# Design notebook: an antibody Fv against a VapC family toxin

The binder covers a strongly basic patch of its target, where arginines and lysines along a helical face alternate with greasy side chains, and neighbouring loops expose backbone. The target is a type II toxin-antitoxin system VapC family toxin from *Sphingomonas*, and the binder is an antibody Fv. Structures and outcomes alike were computed, not measured, so whether any of these designs really binds is unknown.

Target sequence: MRLLLDTHFLIWMVIDPGEIGRREKVLISRNDLVVSPVSIWELRNKWQKHGGNKSRRDLLDPSVALAYVIGTGLELAPLTGEDCAAALDTLMPHHDPFDEMLLIHAQRLGAKLLTRDTQLVDHPLAISA
Starting design, heavy then light chain: VH: EVQLQQSGAELVKPGASVKLSCKASGYTFTSLLMYWVKQRPGQGPEWIGEILPGLGLVKFNEKFKSKATLTVDKSSSTAYIQLSSLTSEDSAVYYCSSESESDPLAFLMAYWGQGTTLTVSS VL: DVVMTQTPKFLLVSAGDRVTITCKASQSVKNSLAWYQQKPGQSPKLLIYYASSRYTGVPDRFTGSGYGTDFTFTISAVQAEDLAVYFCQQAYSDPWTFGGGTKLEIK

The two are predicted to dock like this:
Amino acid sequence: MRLLLDTHFLIWMVIDPGEIGRREKVLISRNDLVVSPVSIWELRNKWQKHGGNKSRRDLLDPSVALAYVIGTGLELAPLTGEDCAAALDTLMPHHDPFDEMLLIHAQRLGAKLLTRDTQLVDHPLAISA
Amino acid sequence: EVQLQQSGAELVKPGASVKLSCKASGYTFTSLLMYWVKQRPGQGPEWIGEILPGLGLVKFNEKFKSKATLTVDKSSSTAYIQLSSLTSEDSAVYYCSSESESDPLAFLMAYWGQGTTLTVSS
Amino acid sequence: DVVMTQTPKFLLVSAGDRVTITCKASQSVKNSLAWYQQKPGQSPKLLIYYASSRYTGVPDRFTGSGYGTDFTFTISAVQAEDLAVYFCQQAYSDPWTFGGGTKLEIK
Repeated sequence: MRLLLDTHFLIWMVIDPGEIGRREKVLISRNDLVVSPVSIWELRNKWQKHGGNKSRRDLLDPSVALAYVIGTGLELAPLTGEDCAAALDTLMPHHDPFDEMLLIHAQRLGAKLLTRDTQLVDHPLAISA
Repeated sequence: EVQLQQSGAELVKPGASVKLSCKASGYTFTSLLMYWVKQRPGQGPEWIGEILPGLGLVKFNEKFKSKATLTVDKSSSTAYIQLSSLTSEDSAVYYCSSESESDPLAFLMAYWGQGTTLTVSS
Repeated sequence: DVVMTQTPKFLLVSAGDRVTITCKASQSVKNSLAWYQQKPGQSPKLLIYYASSRYTGVPDRFTGSGYGTDFTFTISAVQAEDLAVYFCQQAYSDPWTFGGGTKLEIK
């Protein structure tokens, strides 16, 4: 199957790969990985607001993240205007616009969102190890 | 048939660095975790760390994090361990090991290379 | 780190004897425990995983049991080819850790 990475997994792959557990590594190794521009946009938002805060572990320069995706040959799937207007077949338990767009993108791609978010792991389009 | 062929014995001086290799065959190199293990004579093995070759994702035993570097060359199905700032404490046999395709969630050290003897001597 | 205390350190037995080796973990590792055989001059060989599951091709005389902190490895009738060092290894918590080994010799 195709796994769409949530933004934290992209951060960990770039700057803290030891955070990725063995079960998650196996899941990653058995499937095709996809990155959404939604994650690059989420990184941009956090970077612009908090880029000087060295204590934040969820910060990554979006240009560095993009270079990693290109340099490793990970698929960067385009986000379309149709995707941005689409509805989820199954609603989310809460309103996070980045998580919603990641799920919508996964829905169109026929992918599952790889996440640890306990509010998302029961969603039919989400998967955790 | 799964085979892990390791590089030959090394004799090195203190303070040097060394790079040991492990060539894999008989399975999909990029899809299974590879492990590195140190064993000194008369002692139990020590887990150094692991690498997922497809993406180069590593994790280390904290004891070895500043000593060891794990890399791969996917085109040759070869994993490497580089050991830096060598001392006599680094003299050991070094093994690569891969997990089994049949039950990867068991996280087994199922296949082992023959080992590479490293001797650090003045 | 989880400390694996393996006993005994050495066994001298006769062919056909029953051998029992124990491992104690310093904290629970549930069933995430493996047993290895290492013959002289060879790399380790996986015998038992998940505390009690025999790996492919391992003879029935090798058995394992236990859960949590206390584990037992048994050879029901020792053969001459079983001369080796035996190690337990926990796979529950990073870093993975091994017991100090049990050297088995046969009269």

Residues are numbered sequentially along each chain. In the starting model, heavy-chain E50 formed salt bridges with target R22 and K25, and light-chain D94 formed another with R22. Light-chain W96 and heavy-chain L33 and F107 also lay against R22, with F107 reaching R23 and V26. Heavy-chain L57 covered M13, I20 and K25, L52 touched K25 and S29, and K59 rested on G18. The backbone of heavy-chain S31 hydrogen-bonded to S29, while P104 and L105 met R30 and V26.

## Round 1: heavy-chain G54R and L105P

G54R changed a CDR-H2 glycine that had no lasting contact with the target. L105P replaced a CDR-H3 leucine resting on target V26.

Predicted binding was improved, and both mutations entered the parent. The R54 side chain hydrogen-bonded to the backbone of I28 and N31 and lay along L33, while P105 touched V26 and R30. A long, polar side chain where there had been none probably helped, but the pair was not separated.

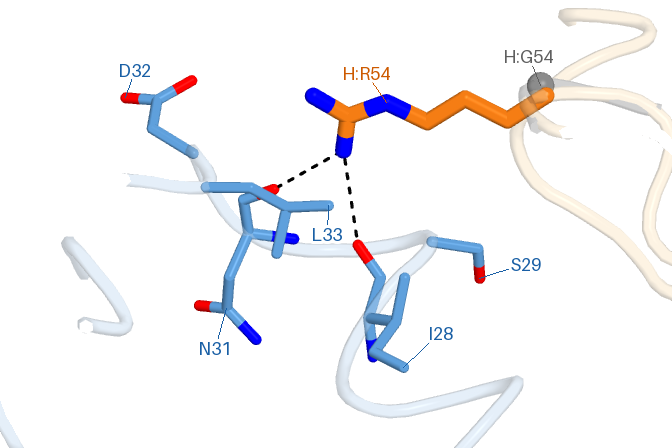
Heavy-chain G54R beside target I28, S29, N31, D32 and L33, with the old side chain in gray, the new one in orange and target residues in blue. Dashes in these pictures mark polar contacts in a single prediction; only those that persist from model to model count as bonds in the text.

## Round 2: heavy-chain L33A and P105L

L33, in CDR-H1, sat against target R22, K25 and V26. P105, in CDR-H3, touched V26 and R30. The mutations shortened the first side chain and returned the second to leucine.

The double mutant was predicted to bind far more weakly, so the parent stood. The model gave no trustworthy placement for the variant, leaving no new contacts to read. Alanine offers much less surface than leucine, which may explain part of the loss; the share due to P105L is unknown.

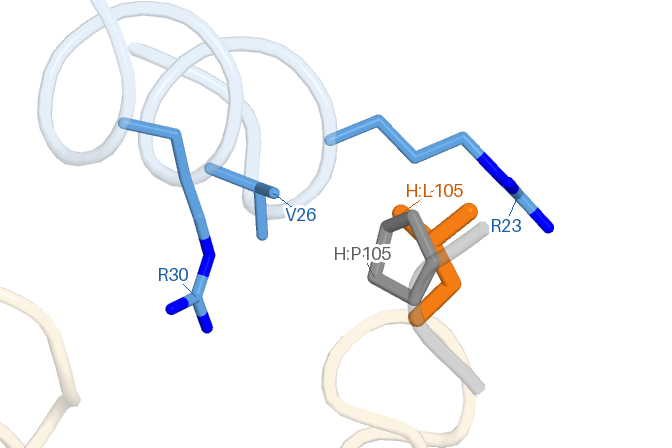
Heavy-chain P105L, shown with target R23, V26 and R30.

## Round 3: heavy-chain E101M and light-chain D94E

E101, in CDR-H3, only grazed target R30. D94, in CDR-L3, held a salt bridge with R22. E101M removed a negative charge, whereas D94E kept the charge on a longer side chain.

This variant ranked far lower in silico, and the parent was kept. Its interface could not be modelled with confidence. Glutamate's extra length may have suited the R22 pairing poorly, though E101M could equally have contributed.

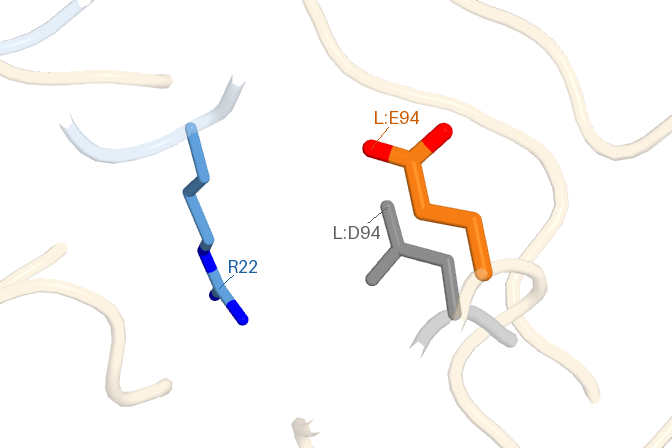
Light-chain D94E and its target neighbour R22.

## Round 4: heavy-chain Y35T and R54Y

Y35, in CDR-H1, made only slight contact with target R22. R54, in CDR-H2, hydrogen-bonded to the backbone of I28 and N31 and lay against L33. The mutations introduced a small polar residue and a neutral aromatic one.

Predicted binding was sharply reduced, and the parent did not change. The new side chains had no reliable position in the model. Tyrosine lacks arginine's charge and several hydrogen-bonding groups, a plausible handicap at position 54, but Y35T was never tested apart from it.

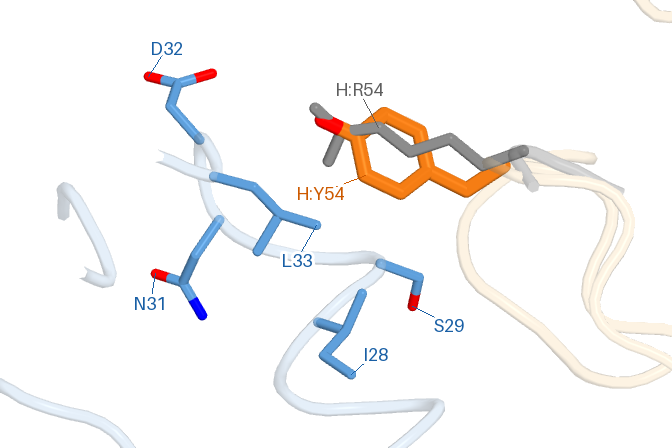
Heavy-chain R54Y near target I28, S29, N31, D32 and L33.

## Round 5: heavy-chain S31E and L55Y

S31, in CDR-H1, made a hydrogen bond to target S29 through its own backbone. L55, in CDR-H2, rested on M13. One mutation added a negative charge, the other an aromatic ring.

The variant outperformed the parent in silico and replaced it. E31 kept the backbone bond to S29, while Y55 spread over M13, I28, L33 and L74. R54 shifted too, bonding to the backbone of S29 and pairing with D32, but losing its bond to I28 and its contact with L33. The larger aromatic surface at 55 is a likely contributor, though S31E came with it.

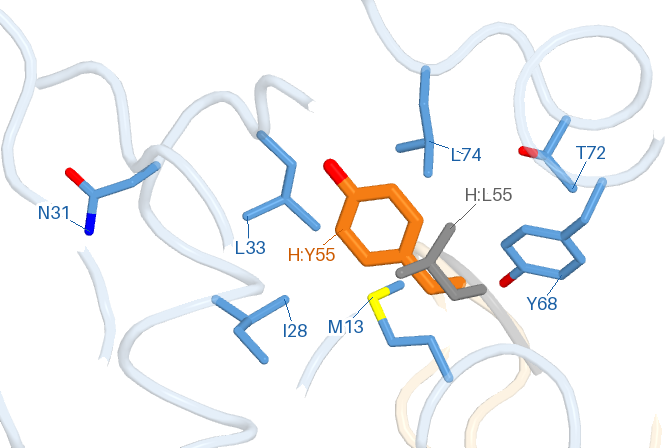
Heavy-chain L55Y among target M13, I28, N31, L33, Y68, T72 and L74.

## Round 6: heavy-chain L52A and Y55F

Both residues lie in CDR-H2. L52 touched target K25 and S29; Y55 covered M13, I28, L33 and L74. The mutations trimmed one side chain and removed only a hydroxyl from the other.

The pair was predicted to bind more tightly and became the parent. A52 still met K25, and F55 kept all four of Y55's contacts, which suggests the hydroxyl was not needed in this greasy spot. Nearby, E31 now engaged R30 through its backbone and side chain in place of S29, and R54 regained its bond to I28 while giving up its salt bridge with D32. The gain cannot be divided between the two mutations.

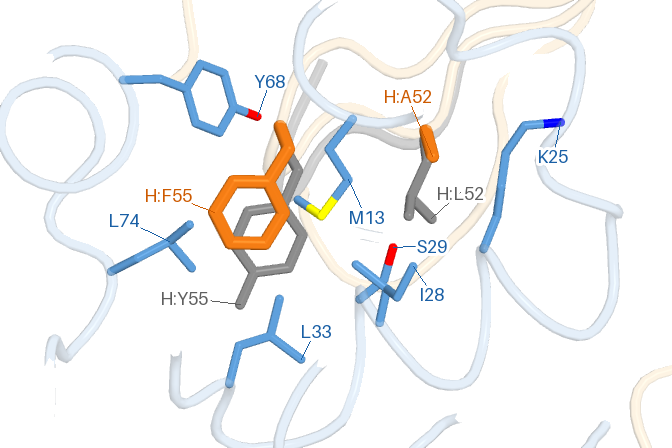
Heavy-chain Y55F and L52A with target M13, K25, I28, S29, L33, Y68 and L74.

## Round 7: heavy-chain E50K and F107L

E50, in CDR-H2, formed salt bridges with target R22 and K25. F107, in CDR-H3, lay over R22, R23 and V26. E50K reversed a charge, and F107L swapped an aromatic ring for a smaller aliphatic group.

Predicted binding fell severely, and the parent remained. No dependable arrangement emerged for the variant. Lysine would face two positively charged target residues, so repulsion is a reasonable inference, with F107L a possible second cause.

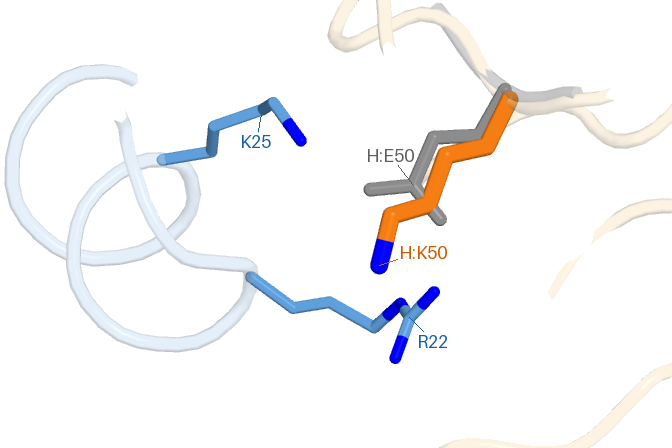
Heavy-chain E50K, laid onto the earlier design's pose, facing target R22 and K25.

## Round 8: heavy-chain Y35L and F107P

Y35 again had only a light touch on target R22, and F107 covered R22, R23 and V26. This round put leucine at the first position and proline at the second.

The variant ranked lower, a plain rather than drastic drop, and was not carried forward. L35 kept the slight contact with R22, but P107 only skimmed R23, and the backbone pairing between heavy-chain V58 and target G18 disappeared. The loss of F107's broad aromatic surface fits the result, although Y35L may have added to it.

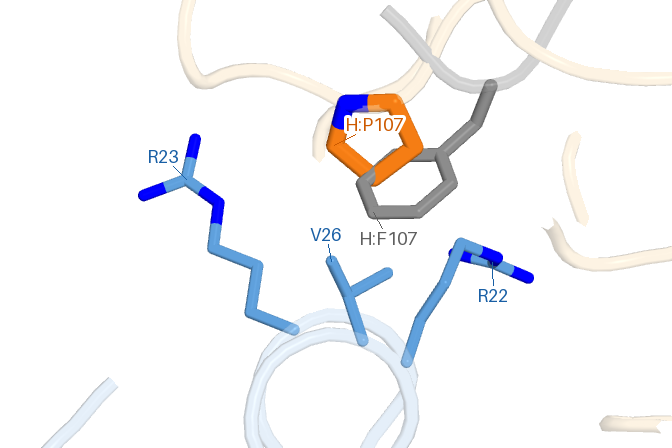
Heavy-chain F107P beside target R22, R23 and V26.

## Round 9: heavy-chain L33W and L57D

L33 lay against target R22 and K25. L57, in CDR-H2, covered M13, P17, I20, K25 and I28. L33W added bulk, and L57D put a charged residue at a largely greasy contact.

The combination was predicted to bind far more weakly, leaving the parent in place. The variant's pose was too uncertain to interpret. Aspartate is poorly suited to cover M13, I20 and I28, even with K25 close by, but the bulk of W33 may also have mattered.

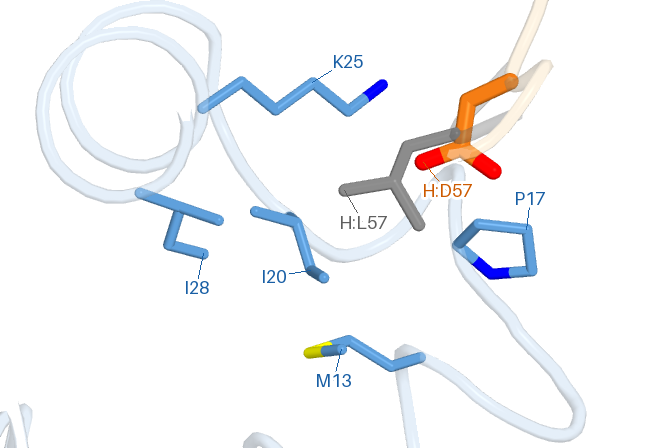
Heavy-chain L57D with target M13, P17, I20, K25 and I28.

## Round 10: heavy-chain F55Q and V58N

F55 touched target M13, I28, L33 and L74. V58, also in CDR-H2, paired backbone to backbone with G18. Both mutations brought in polar amides.

Predicted binding was greatly reduced, and the parent held. Q55 kept M13 and L33 but lost I28 and L74; N58 lost the G18 pairing and made only weak contacts. R54 exchanged its bond to I28 for a salt bridge with D32. A polar amide probably covers this greasy pocket less well than phenylalanine, but V58N clouds the comparison.

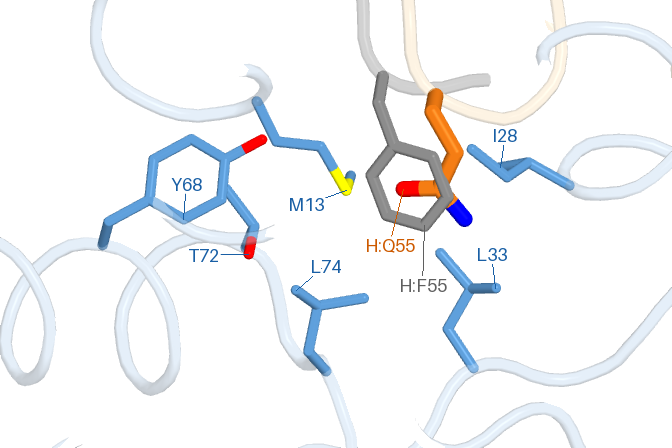
Heavy-chain F55Q near target M13, I28, L33, Y68, T72 and L74.

## Round 11: heavy-chain T30H and K59H

T30, in CDR-H1, only brushed target S29. K59, in CDR-H2, rested on G18. Both became histidine.

The variant was predicted to be much the weaker binder, so nothing was carried forward. H30 still brushed S29, while H59 left G18 for R22. E31 lost its contacts with R30, and L33 moved from R22 to V26. Histidine is shorter than lysine and shaped differently, which may explain the change at 59, but not how much each mutation cost.

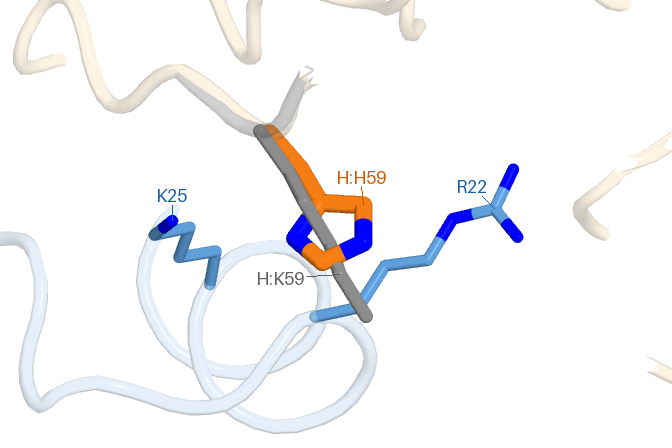
Heavy-chain K59H and target R22 and K25, with the old binder laid onto the new pose.

## Round 12: heavy-chain G56S and P104S

G56, in CDR-H2, had no lasting target contact. P104, in CDR-H3, now only skimmed target R23. Serine was placed at both positions.

Predicted binding improved, and this double mutant became the parent. S104 hydrogen-bonded to R30, while P105 lost its contact with V26. Serine's hydroxyl can form such a bond and proline's side chain cannot, a likely advantage. S56 still made no lasting contact, so its effect is unexplained.

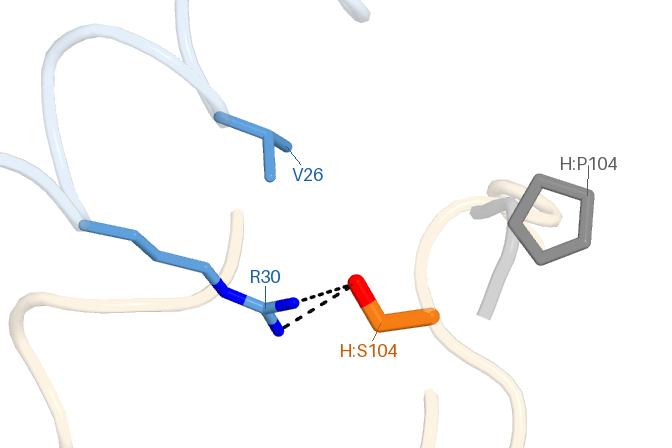
Heavy-chain P104S with target V26 and R30, the old binder laid onto the new pose.

## Round 13: heavy-chain F55L and light-chain D94F

F55 covered target M13, I28, L33 and L74, and D94 held its salt bridge with R22. The mutations replaced an aromatic ring with leucine and an acid with an uncharged aromatic.

The variant underperformed badly in silico, and the parent stayed. Neither new side chain could be placed with confidence. Phenylalanine cannot form the salt bridge that aspartate made, which probably hurt; leucine's smaller surface at 55 may have as well.

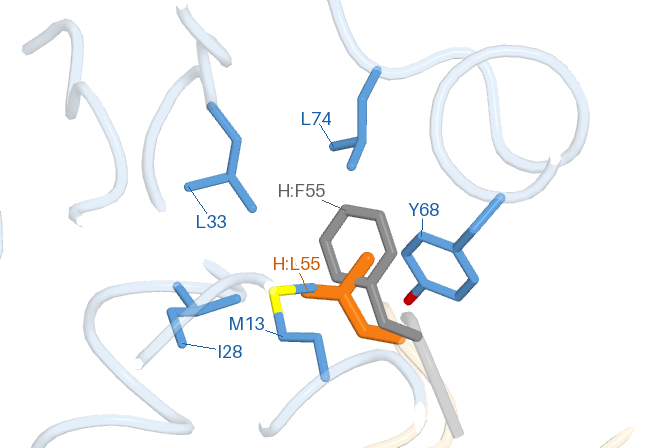
Heavy-chain F55L, laid onto the earlier design's pose, with target M13, I28, L33, Y68 and L74.

## Round 14: heavy-chain S56G and light-chain W96Y

S56 had no lasting target contact, whereas W96, in CDR-L3, lay against target R22. The mutations restored glycine at 56 and put a smaller aromatic at 96.

Predicted binding dropped steeply, and the parent was retained. Y96 still met R22, but D94 lost its salt bridge there, E50 no longer lay against R22, and R54 lost its bond to I28. Tyrosine's smaller ring system may have supported the R22 cluster less well; G56 made no contact that could clarify its part.

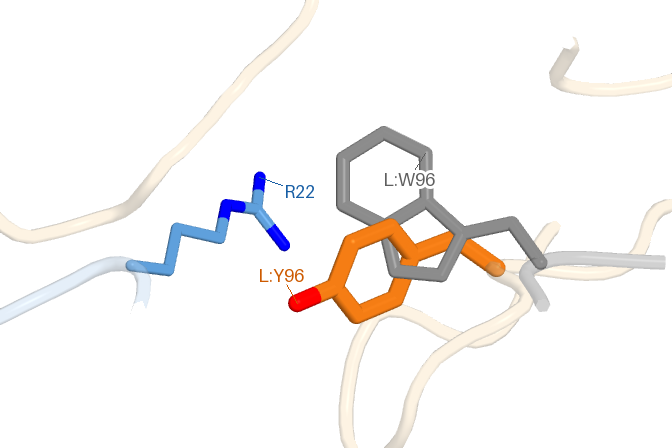
Light-chain W96Y against target R22.

## Round 15: heavy-chain A52L and R54H

A52 touched target K25. R54 hydrogen-bonded to the backbone of I28, S29 and N31 and lay against S29. A52L restored a larger greasy residue, and R54H brought in a shorter side chain.

This pair was predicted to bind far more weakly and was set aside. The model offered no firm pose. Histidine has less reach than arginine and could struggle to replace its bonds, but crowding from L52 is also possible.

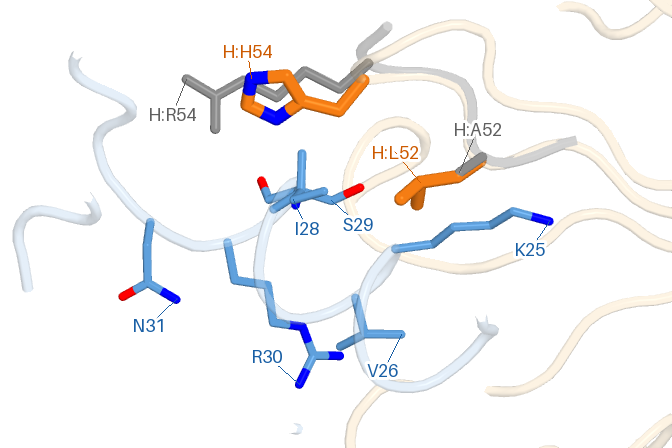
Heavy-chain R54H and A52L, laid onto the earlier design's pose, with target K25, V26, I28, S29, R30 and N31.

## Round 16: heavy-chain L32N and R54Y

L32, in CDR-H1, made only marginal contact with target R30. R54 still bonded to the backbone of I28, S29 and N31. The mutations placed an amide at 32 and tyrosine at 54.

The variant ranked far below the parent, which stayed unchanged. N32 gained a hydrogen bond with R30, but S104 lost its own, and Y54 made no lasting contact. The loss of arginine's bonds is the likelier cause, since N32 did gain a contact.

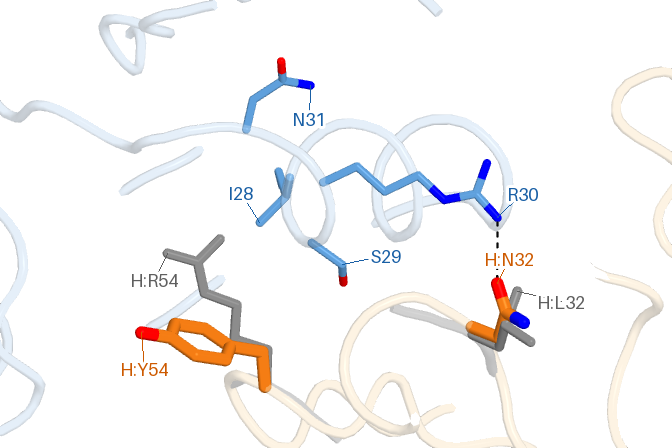
Heavy-chain R54Y and L32N beside target I28, S29, R30 and N31.

## The final parent

The best design overall was the double mutant from round 12. It carried heavy-chain S31E, L52A, G54R, L55F, G56S, P104S and L105P, and was predicted to bind far more tightly than the start.

Final design, heavy then light chain: VH: EVQLQQSGAELVKPGASVKLSCKASGYTFTELLMYWVKQRPGQGPEWIGEIAPRFSLVKFNEKFKSKATLTVDKSSSTAYIQLSSLTSEDSAVYYCSSESESDSPAFLMAYWGQGTTLTVSS VL: DVVMTQTPKFLLVSAGDRVTITCKASQSVKNSLAWYQQKPGQSPKLLIYYASSRYTGVPDRFTGSGYGTDFTFTISAVQAEDLAVYFCQQAYSDPWTFGGGTKLEIK

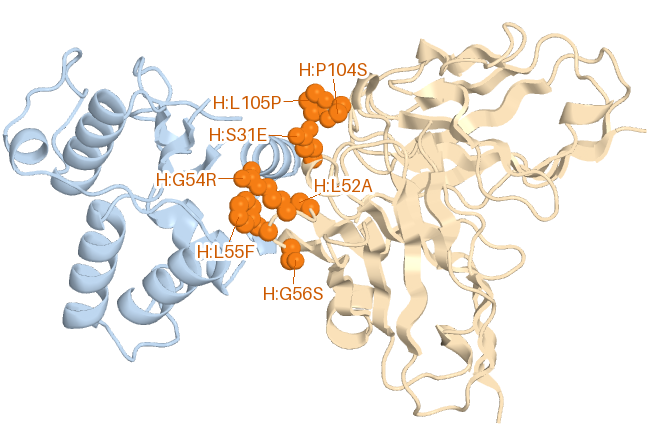
The whole final complex, with the target in pale blue, the binder in pale orange and side chains that differ from the start as orange spheres.

## What this target wants from a binder

The predictions favor acids against the basic patch: heavy-chain E50 facing target R22 and K25, and light-chain D94 facing R22. Reversing the charge at 50, or placing glutamate or phenylalanine at 94, accompanied large predicted losses. Light-chain W96 and heavy-chain F107 complete the surroundings of R22, and no replacement tried at either position held up.

Heavy-chain position 54 favors arginine, whose side chain reaches the exposed backbone of I28, S29 and N31. Tyrosine, tried twice, and histidine both came with steep predicted losses. Next to it, position 55 favors a flat aromatic over M13, I28, L33 and L74; glutamine and leucine fared poorly there. L57 supplies more greasy cover, and L33 seems to need its middling size, since alanine and tryptophan both accompanied losses.

Smaller details carry more doubt. Alanine at 52, serine at 104 and proline at 105 appeared in improved designs, but always with partners, and the value of serine at 56 has no visible explanation. Because every round changed two residues, these lessons are leanings rather than proofs. What the predictions advise against is positive charge facing R22 and K25, polar or charged residues in the greasy pocket, and the loss of arginine at 54.